The target is the integrase zinc-binding domain-containing protein from Amphiamblys sp. WSBS2006.

Target sequence: MPFAWTASALKELIVFLKTGKHQPLRSKEQRKATVRRANSFRLQETALLYFWKKEKSWRRVYLEEEAADKKAHLEEIHRRGHAGHIATRKAAAEEIYPVRDSEIEEVISECRVCDHKGKR

Starting minibinder sequence: SEELKEEAEDFLEEVGDAIASVNVSYREYRRRAMRIIRRLMRAFERARGTEEGEAVKEVLLWFLVDAVDTGLISEEEYLRFVYRVKQ

Modelled complex:
Amino acid sequence: MPFAWTASALKELIVFLKTGKHQPLRSKEQRKATVRRANSFRLQETALLYFWKKEKSWRRVYLEEEAADKKAHLEEIHRRGHAGHIATRKAAAEEIYPVRDSEIEEVISECRVCDHKGKR
Amino acid sequence: SEELKEEAEDFLEEVGDAIASVNVSYREYRRRAMRIIRRLMRAFERARGTEEGEAVKEVLLWFLVDAVDTGLISEEEYLRFVYRVKQ
Repeated sequence: MPFAWTASALKELIVFLKTGKHQPLRSKEQRKATVRRANSFRLQETALLYFWKKEKSWRRVYLEEEAADKKAHLEEIHRRGHAGHIATRKAAAEEIYPVRDSEIEEVISECRVCDHKGKR
Repeated sequence: SEELKEEAEDFLEEVGDAIASVNVSYREYRRRAMRIIRRLMRAFERARGTEEGEAVKEVLLWFLVDAVDTGLISEEEYLRFVYRVKQ
């Protein structure tokens, strides 16, 4: 399984970004990690954003329970030009953190406009 | 040990980019993380009880939290490492 921020870590981060407080029973080390991590994230209303330093841009971060919203966002990105896998993934990576190949494959496979030849 | 602390910090920043990139080997990143953990542990044990040891301990504990929070090590592994450090 590819590694990613755990749901627990992201939820703790959101609590901290909203309130300035930590969840109960967090160790000193866990609190410090959350504070440092918060330097790379922002909460815009309810939307969690990640600052990707390499590209100097903000990316939308979806929680596990927001999977339907993430899929809808990926679908919208694909519909802009009905691009193949590689181009859709590249466009999605400019707006969403992270983006997985399986998620892109699912969106393209369900698109009624695209044929099944596979896009690059 | 300043080089080791910098290497640990650089690795954690690289993990952030790796999460974004999808085309990375979990096995290789875990191997690199475990190597850094072992080196930080050795540096901490050599300097235990000193100001340098406390500085290494801080970096090591932070590294362990990020490693477990990104899935590079398991929660069981995290608890075992923390226990050793806090002995």

All structures and binding outcomes described here are computed predictions, not measurements.

Where do E13A, D17Q and I19L, made together in the binder's first helix, belong: stronger binder, weaker binder, or no change? Much weaker, by prediction, so the starting design remains the parent, the design on which the next round builds. In the parent, Ile19 nestles among the target's Phe3, Ala4, Trp5, Tyr97 and Pro98, Asp17 hydrogen-bonds to target Trp52, and Glu13 grazes target Lys53. The variant cannot be placed reliably on the target. Leucine branches differently from isoleucine and may fit that aromatic pocket poorly, but any of the mutations could contribute.

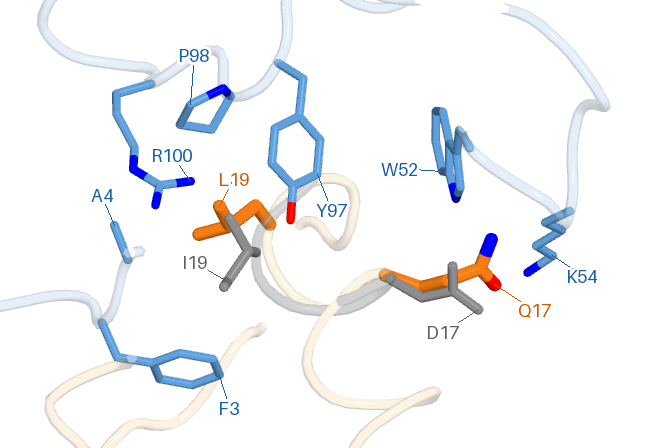
I19L and D17Q laid onto the parent's pose, with old side chains in gray, new ones in orange, and target residues including Phe3, Trp52 and Tyr97 in blue. Only one of the repeated predictions is pictured each time, with dashes for its possible hydrogen bonds; the discussion ignores those that don't recur across predictions.

Would G16P in the first helix, Y29F in the second and L72F in a loop likely compromise the binder's hold? Yes, the predicted hold is weaker, and the parent stays. Binder Pro16 keeps the backbone hydrogen bond to target Tyr97 and adds contact with Tyr50, while both new phenylalanines still meet target Phe3. Elsewhere, binder Val15 leaves Phe3, and binder Thr70 loses its backbone bond to target Ala4. Proline may distort the helix, though its effect is not isolated here.

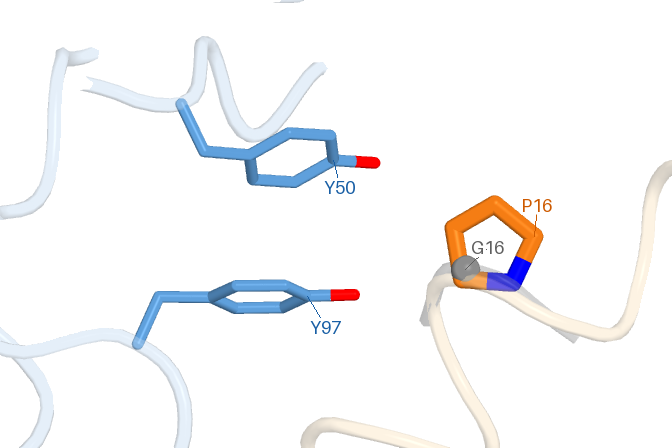
G16P beside target Tyr50 and Tyr97.

Is binding diminished when the third helix carries V65H, D66S and T70N? Yes, predicted binding falls sharply, and the mutations are dropped. The parent's Val65 rests against target Glu29, Gln30 and Ala33, its Asp66 pairs with target Arg37, and its Thr70 lies on target Trp5 while bonding backbone to backbone with Ala4. The variant has no dependable bound arrangement to inspect. Losing a charge and two compact side chains at once plausibly undoes the fit of this helix.

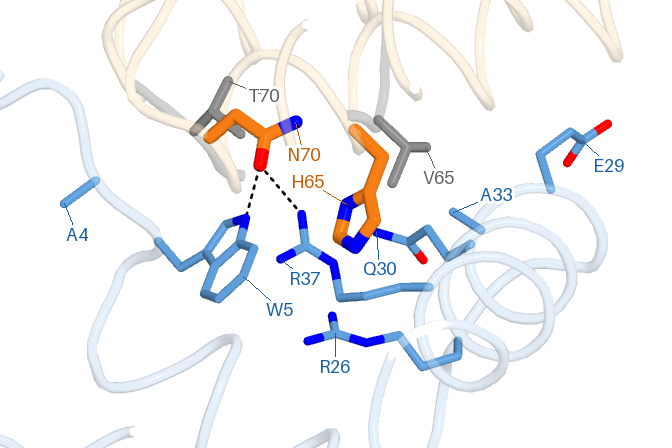
V65H and T70N with target Ala4, Trp5, Glu29, Gln30 and Ala33.

Does the loop mutation N23D make a stronger binder, a weaker one, or no change? Essentially no change is predicted, so it is not kept. Binder Asn23 has no consistent partner, whereas aspartate forms a salt bridge with target Arg89. A charge pair on a loop may gain little over leaving both charges in water.

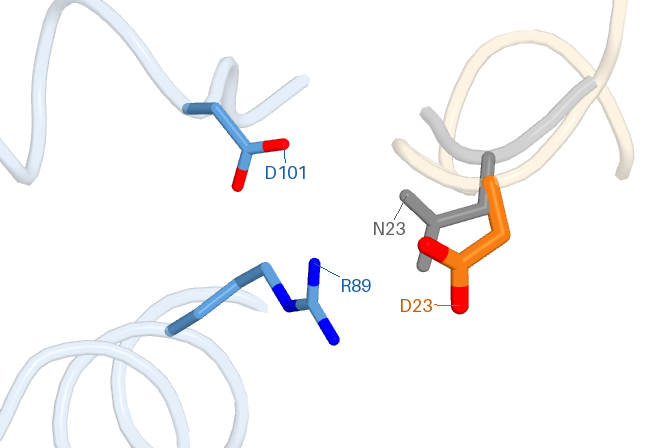
N23D near target Arg89 and Asp101.

Would A20G, in the first helix, loosen the binder's grip? Unlikely; the grip is predicted to tighten, and this variant becomes the parent. Binder Ala20 presses against target Trp52 and Tyr97, which glycine only brushes. Binder Asp17 gives up its hydrogen bond to Trp52, but both it and Gly16 gain hydrogen bonds to target Tyr50. Glycine usually costs a helix some stability, yet here removing a methyl group seems to let the backbone settle more favorably against the target.

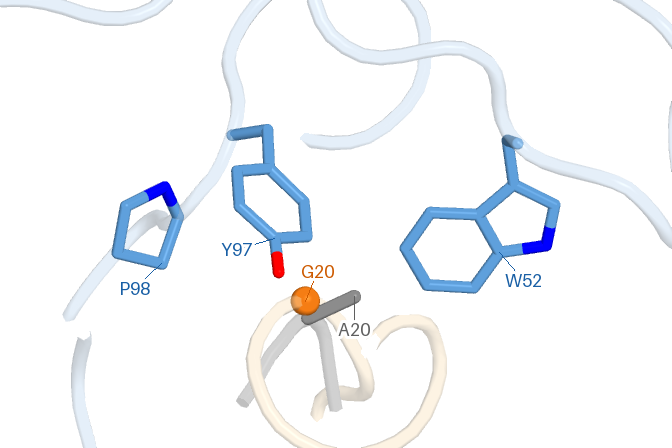
A20G with target Trp52, Tyr97 and Pro98.

Is binding diminished by S25D in a loop, Y26A in the second helix and W62V in the third? No; the prediction is that it is enhanced, and all three join A20G in the new parent. Binder Trp62 lies against target Ala33 and Arg36, while the smaller valine meets Glu29, Lys32 and Ala33. Binder Ala26 still touches target Phe3, position 25 has no lasting contact either way, and binder Gly20 gains a backbone hydrogen bond to target Arg59. Trimming bulky rings may improve the seating, but no single mutation can take the credit.

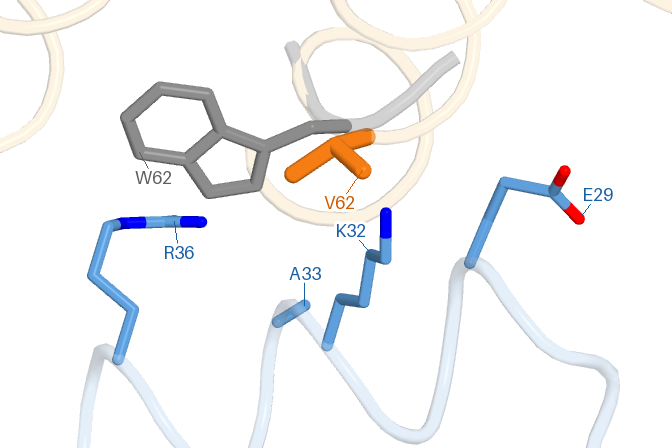
W62V with target Glu29, Lys32, Ala33 and Arg36.

Which bin suits E58R in the third helix: stronger, weaker, or unchanged? Far weaker, as modelled, and the parent stands. Binder Glu58 forms a salt bridge with target Lys32, whereas arginine finds no stable partner. Binder Val62 also loses Lys32, and binder Ala18 loses target Phe3. The likely cause is a positive charge placed beside target Lys28 and Lys32, turning attraction into repulsion.

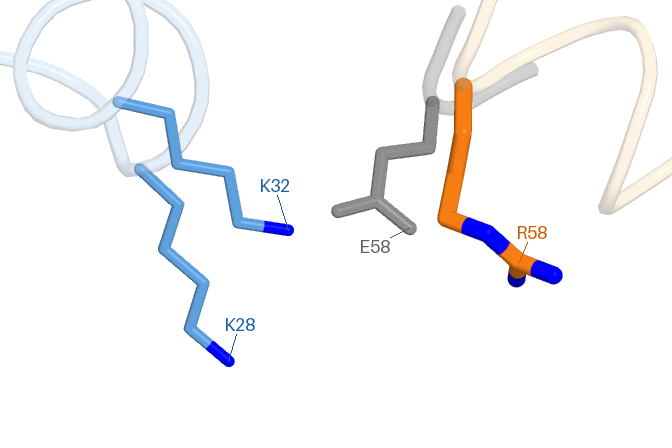
E58R near target Lys28 and Lys32.

Would the hold suffer from G16M in the first helix, V22G in a loop and K86R in the fourth helix? Yes, it is expected to weaken, so none is retained. Binder Met16 reaches target Trp5, Ser40 and Tyr50 but loses the backbone bond to Tyr50, and binder Gly22 only skims target Arg89, where valine sat firmly. Binder Arg86 and Ser21 gain links to target Glu29 and Arg89, respectively. Against that, binder Ile19, Gly20 and Val65 lose target Pro98, Arg59 and Glu29, in that order. As with proline, added bulk at position 16 may displace the helix, though the other mutations cloud that reading.

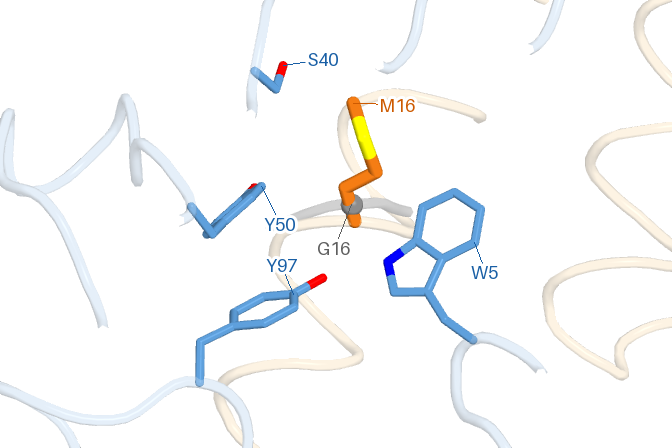
G16M among target Trp5, Ser40, Tyr50 and Tyr97.

Does binding drop with the loop mutation V24A plus V65L and T70F in the third helix? Yes, steeply in the prediction, and the parent is unchanged. Binder Val24 ordinarily helps cover target Phe3, while Val65 fits against the target helix around Ala33 and Thr70 against target Trp5. No convincing complex emerges for the variant. The larger residues at 65 and 70 may crowd the interface, and alanine may leave Phe3 less well covered.

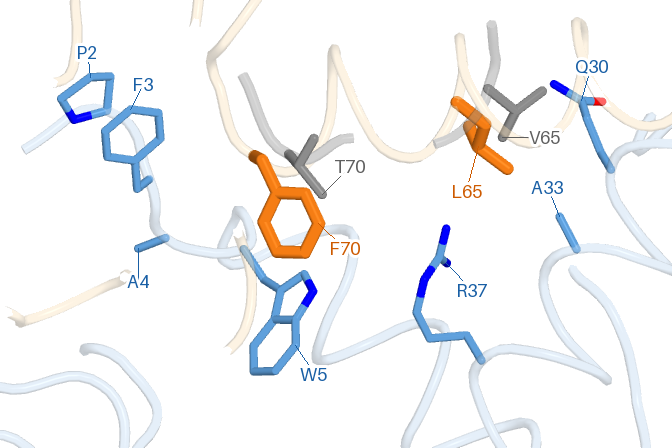
V65L and T70F with target Phe3, Ala4, Trp5, Gln30, Ala33 and Arg37.

Stronger, weaker, or no change: what follows from E58L and D66H in the third helix, with I73L in the next loop? Predicted binding is about the same, and the set is not adopted. Binder Leu58 trades a salt bridge for packing against target Lys28, Glu29 and Lys32. Binder His66 likewise trades bridges to target Arg36 and Arg37 for packing against them and Ala33, while binder Glu9 picks up Arg36. Position 73 still only grazes target Met1. The new contacts may offset the lost ones, since lysine and arginine offer long hydrocarbon stems as well as charges.

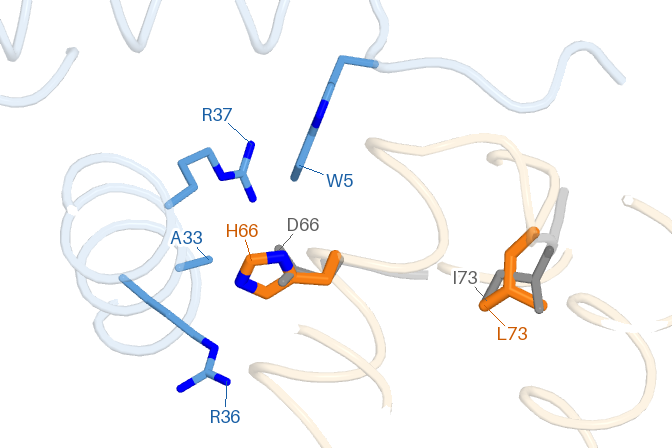
D66H and I73L with target Trp5, Ala33, Arg36 and Arg37.

Is D17Y, in the first helix, likely to compromise the hold? Yes, the computed hold is far weaker, and aspartate stays. Binder Asp17 hydrogen-bonds to target Tyr50, whereas tyrosine leans on Trp52 and Lys54 instead. Binder Val22 gains target Asp101, but Gly20 loses target Arg59 and Val62 loses target Lys32. The large ring appears to disrupt a close polar fit that its own packing cannot replace.

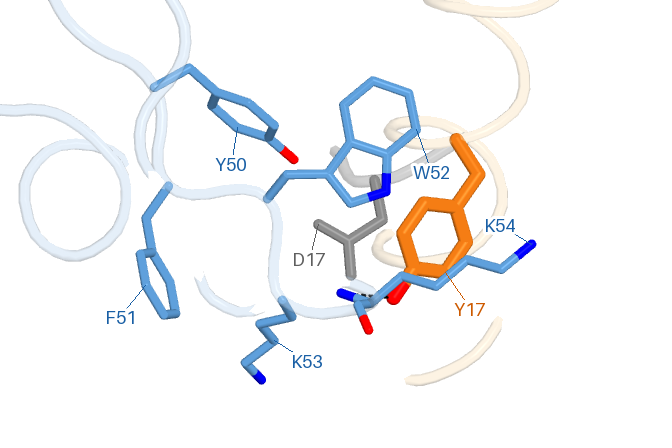
D17Y with target Tyr50, Trp52 and Lys54.

Is binding diminished when the loop mutation N23D is made on the present parent? No, it is predicted to stay about level, and again the mutation is left behind. Binder Asn23 now lightly touches target Arg89, and aspartate turns this into a salt bridge. The same result on two parents suggests that this bridge adds little.

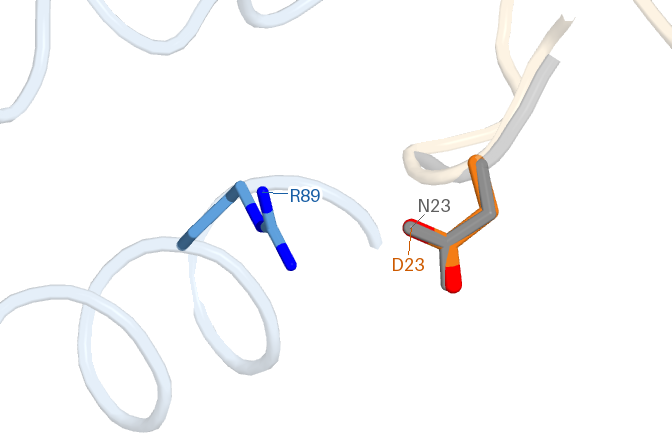
N23D beside target Arg89.

How would you sort E13D in the first helix: stronger, weaker, or no change? No appreciable change is predicted, and the parent keeps glutamate. Binder Glu13 lies along target Lys53 and pairs with its charge, while the shorter aspartate pairs with target Arg36. The bond from binder Gly20 to target Arg59 also goes. One positive partner seems to serve about as well as the other.

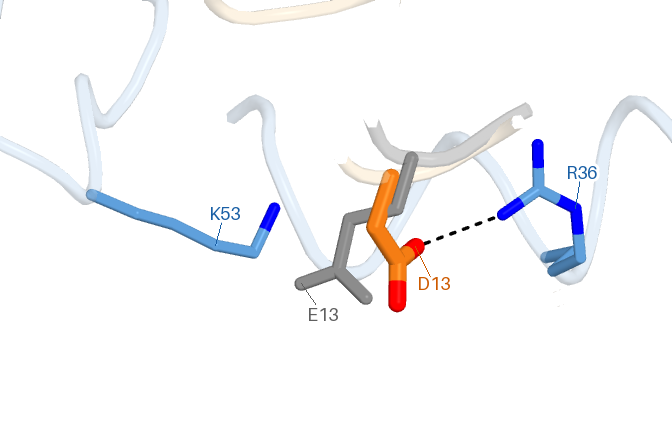
E13D with target Arg36 and Lys53.

Would E58D, L61R and T70Y, all in the third helix, undermine the grip? Yes, severely according to the prediction, and they are discarded. In the parent, these positions engage target Lys32, Glu29, and the Ala4 and Trp5 segment, respectively. The variant's placement is too uncertain to show which contact fails. Position 70 is a suspect, since asparagine and phenylalanine there also accompany large losses, but each comes with other mutations.

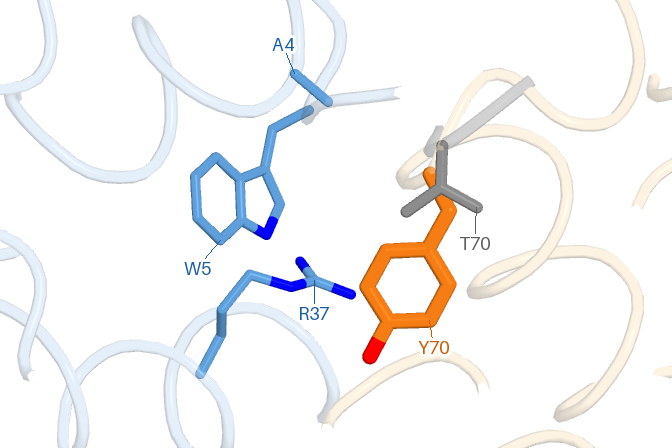
T70Y with target Ala4, Trp5 and Arg37.

Is binding reduced by I19K in the first helix? Yes, modelled binding is greatly reduced, and isoleucine remains. Binder Ile19 fills the pocket lined by target Phe3, Ala4, Trp5, Tyr97 and Pro98, and with lysine no trustworthy docking appears. This time the position is changed alone. Burying a charge among those largely nonpolar residues is probably too costly.

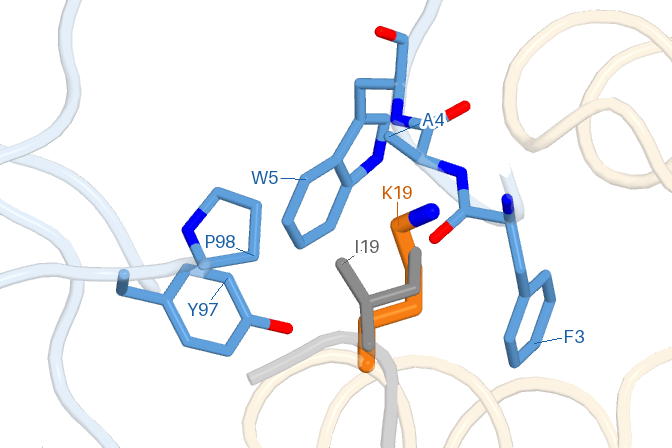
I19K among target Phe3, Ala4, Trp5, Tyr97 and Pro98.

Does S74V, in the loop after the third helix, count as stronger, weaker, or no change? The prediction shows little change, so the parent carries on. Binder Ser74 scarcely reaches target Met1, and valine makes no persistent contact. At this edge of the interface, a nonpolar side chain apparently has little to grip.

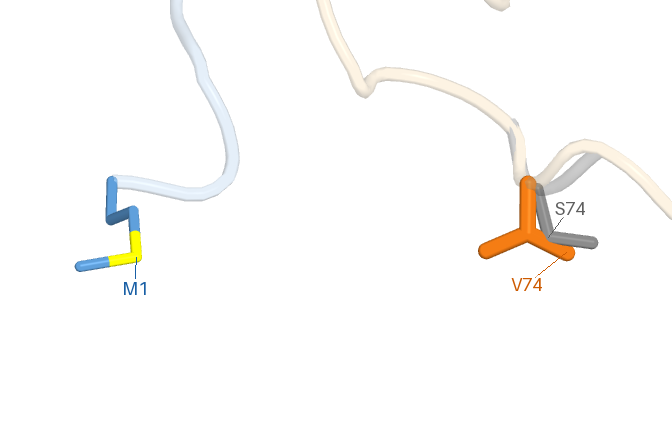
S74V near target Met1.

Would E58K in the third helix compromise the binder's hold? Yes, a much weaker hold is predicted, and the mutation is rejected. Binder Lys58 loses the salt bridge to target Lys32 and gains nothing lasting. Leucine also loses that bridge yet is tolerated alongside D66H and I73L, so the losses with lysine and arginine suggest that positive charge is the larger problem.

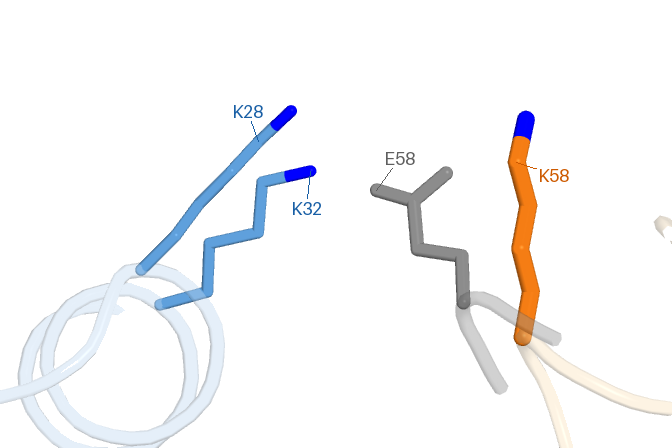
E58K near target Lys28 and Lys32.

The best design overall is the parent from the sixth round, carrying A20G, S25D, Y26A and W62V. It is predicted to bind better than the start, and its interface is modelled with confidence.

Its sequence is: SEELKEEAEDFLEEVGDAIGSVNVDAREYRRRAMRIIRRLMRAFERARGTEEGEAVKEVLLVFLVDAVDTGLISEEEYLRFVYRVKQ

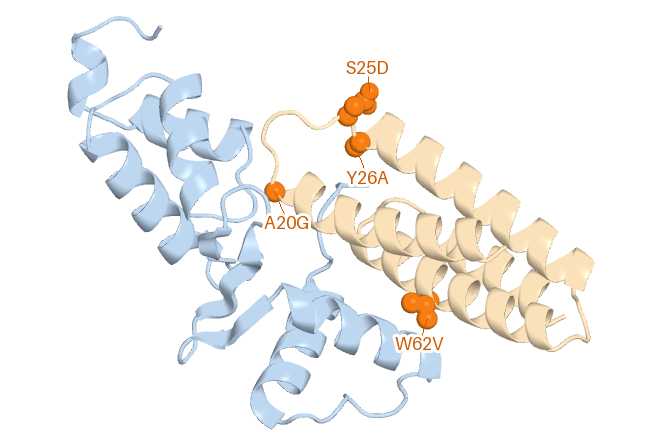
The whole final complex, with the target in pale blue, the binder in pale orange, and side chains that differ from the start as orange spheres.

Against this target, the predictions favor a nonpolar core, with binder Ile19 in the pocket around target Trp5 and Tyr97, and binder Val15, Ala18, Val24, Ala26, Tyr29 and Leu72 around target Phe3. In the binder's first helix, they favor glycine at 20, probably glycine at 16, and a small hydrogen-bonding aspartate at 17, which together engage target Tyr50, Arg59 and Tyr97.

Along the binder's third helix, they favor compact Val62, Val65 and Thr70, although that evidence comes from combined mutations. Binder Asp69 and Thr70 pair their backbones with target Thr6 and Ala4, while the acids at 58, 66 and 69 complement target Lys32, Arg36 and Arg37. Leucine at 58 and histidine at 66 appear acceptable in combination.

The predictions argue against positive charge at binder positions 19 and 58 and tyrosine at 17, and more tentatively against bulk at 16, 65 and 70. They show no clear reward for an extra salt bridge at 23 or a nonpolar residue at 74.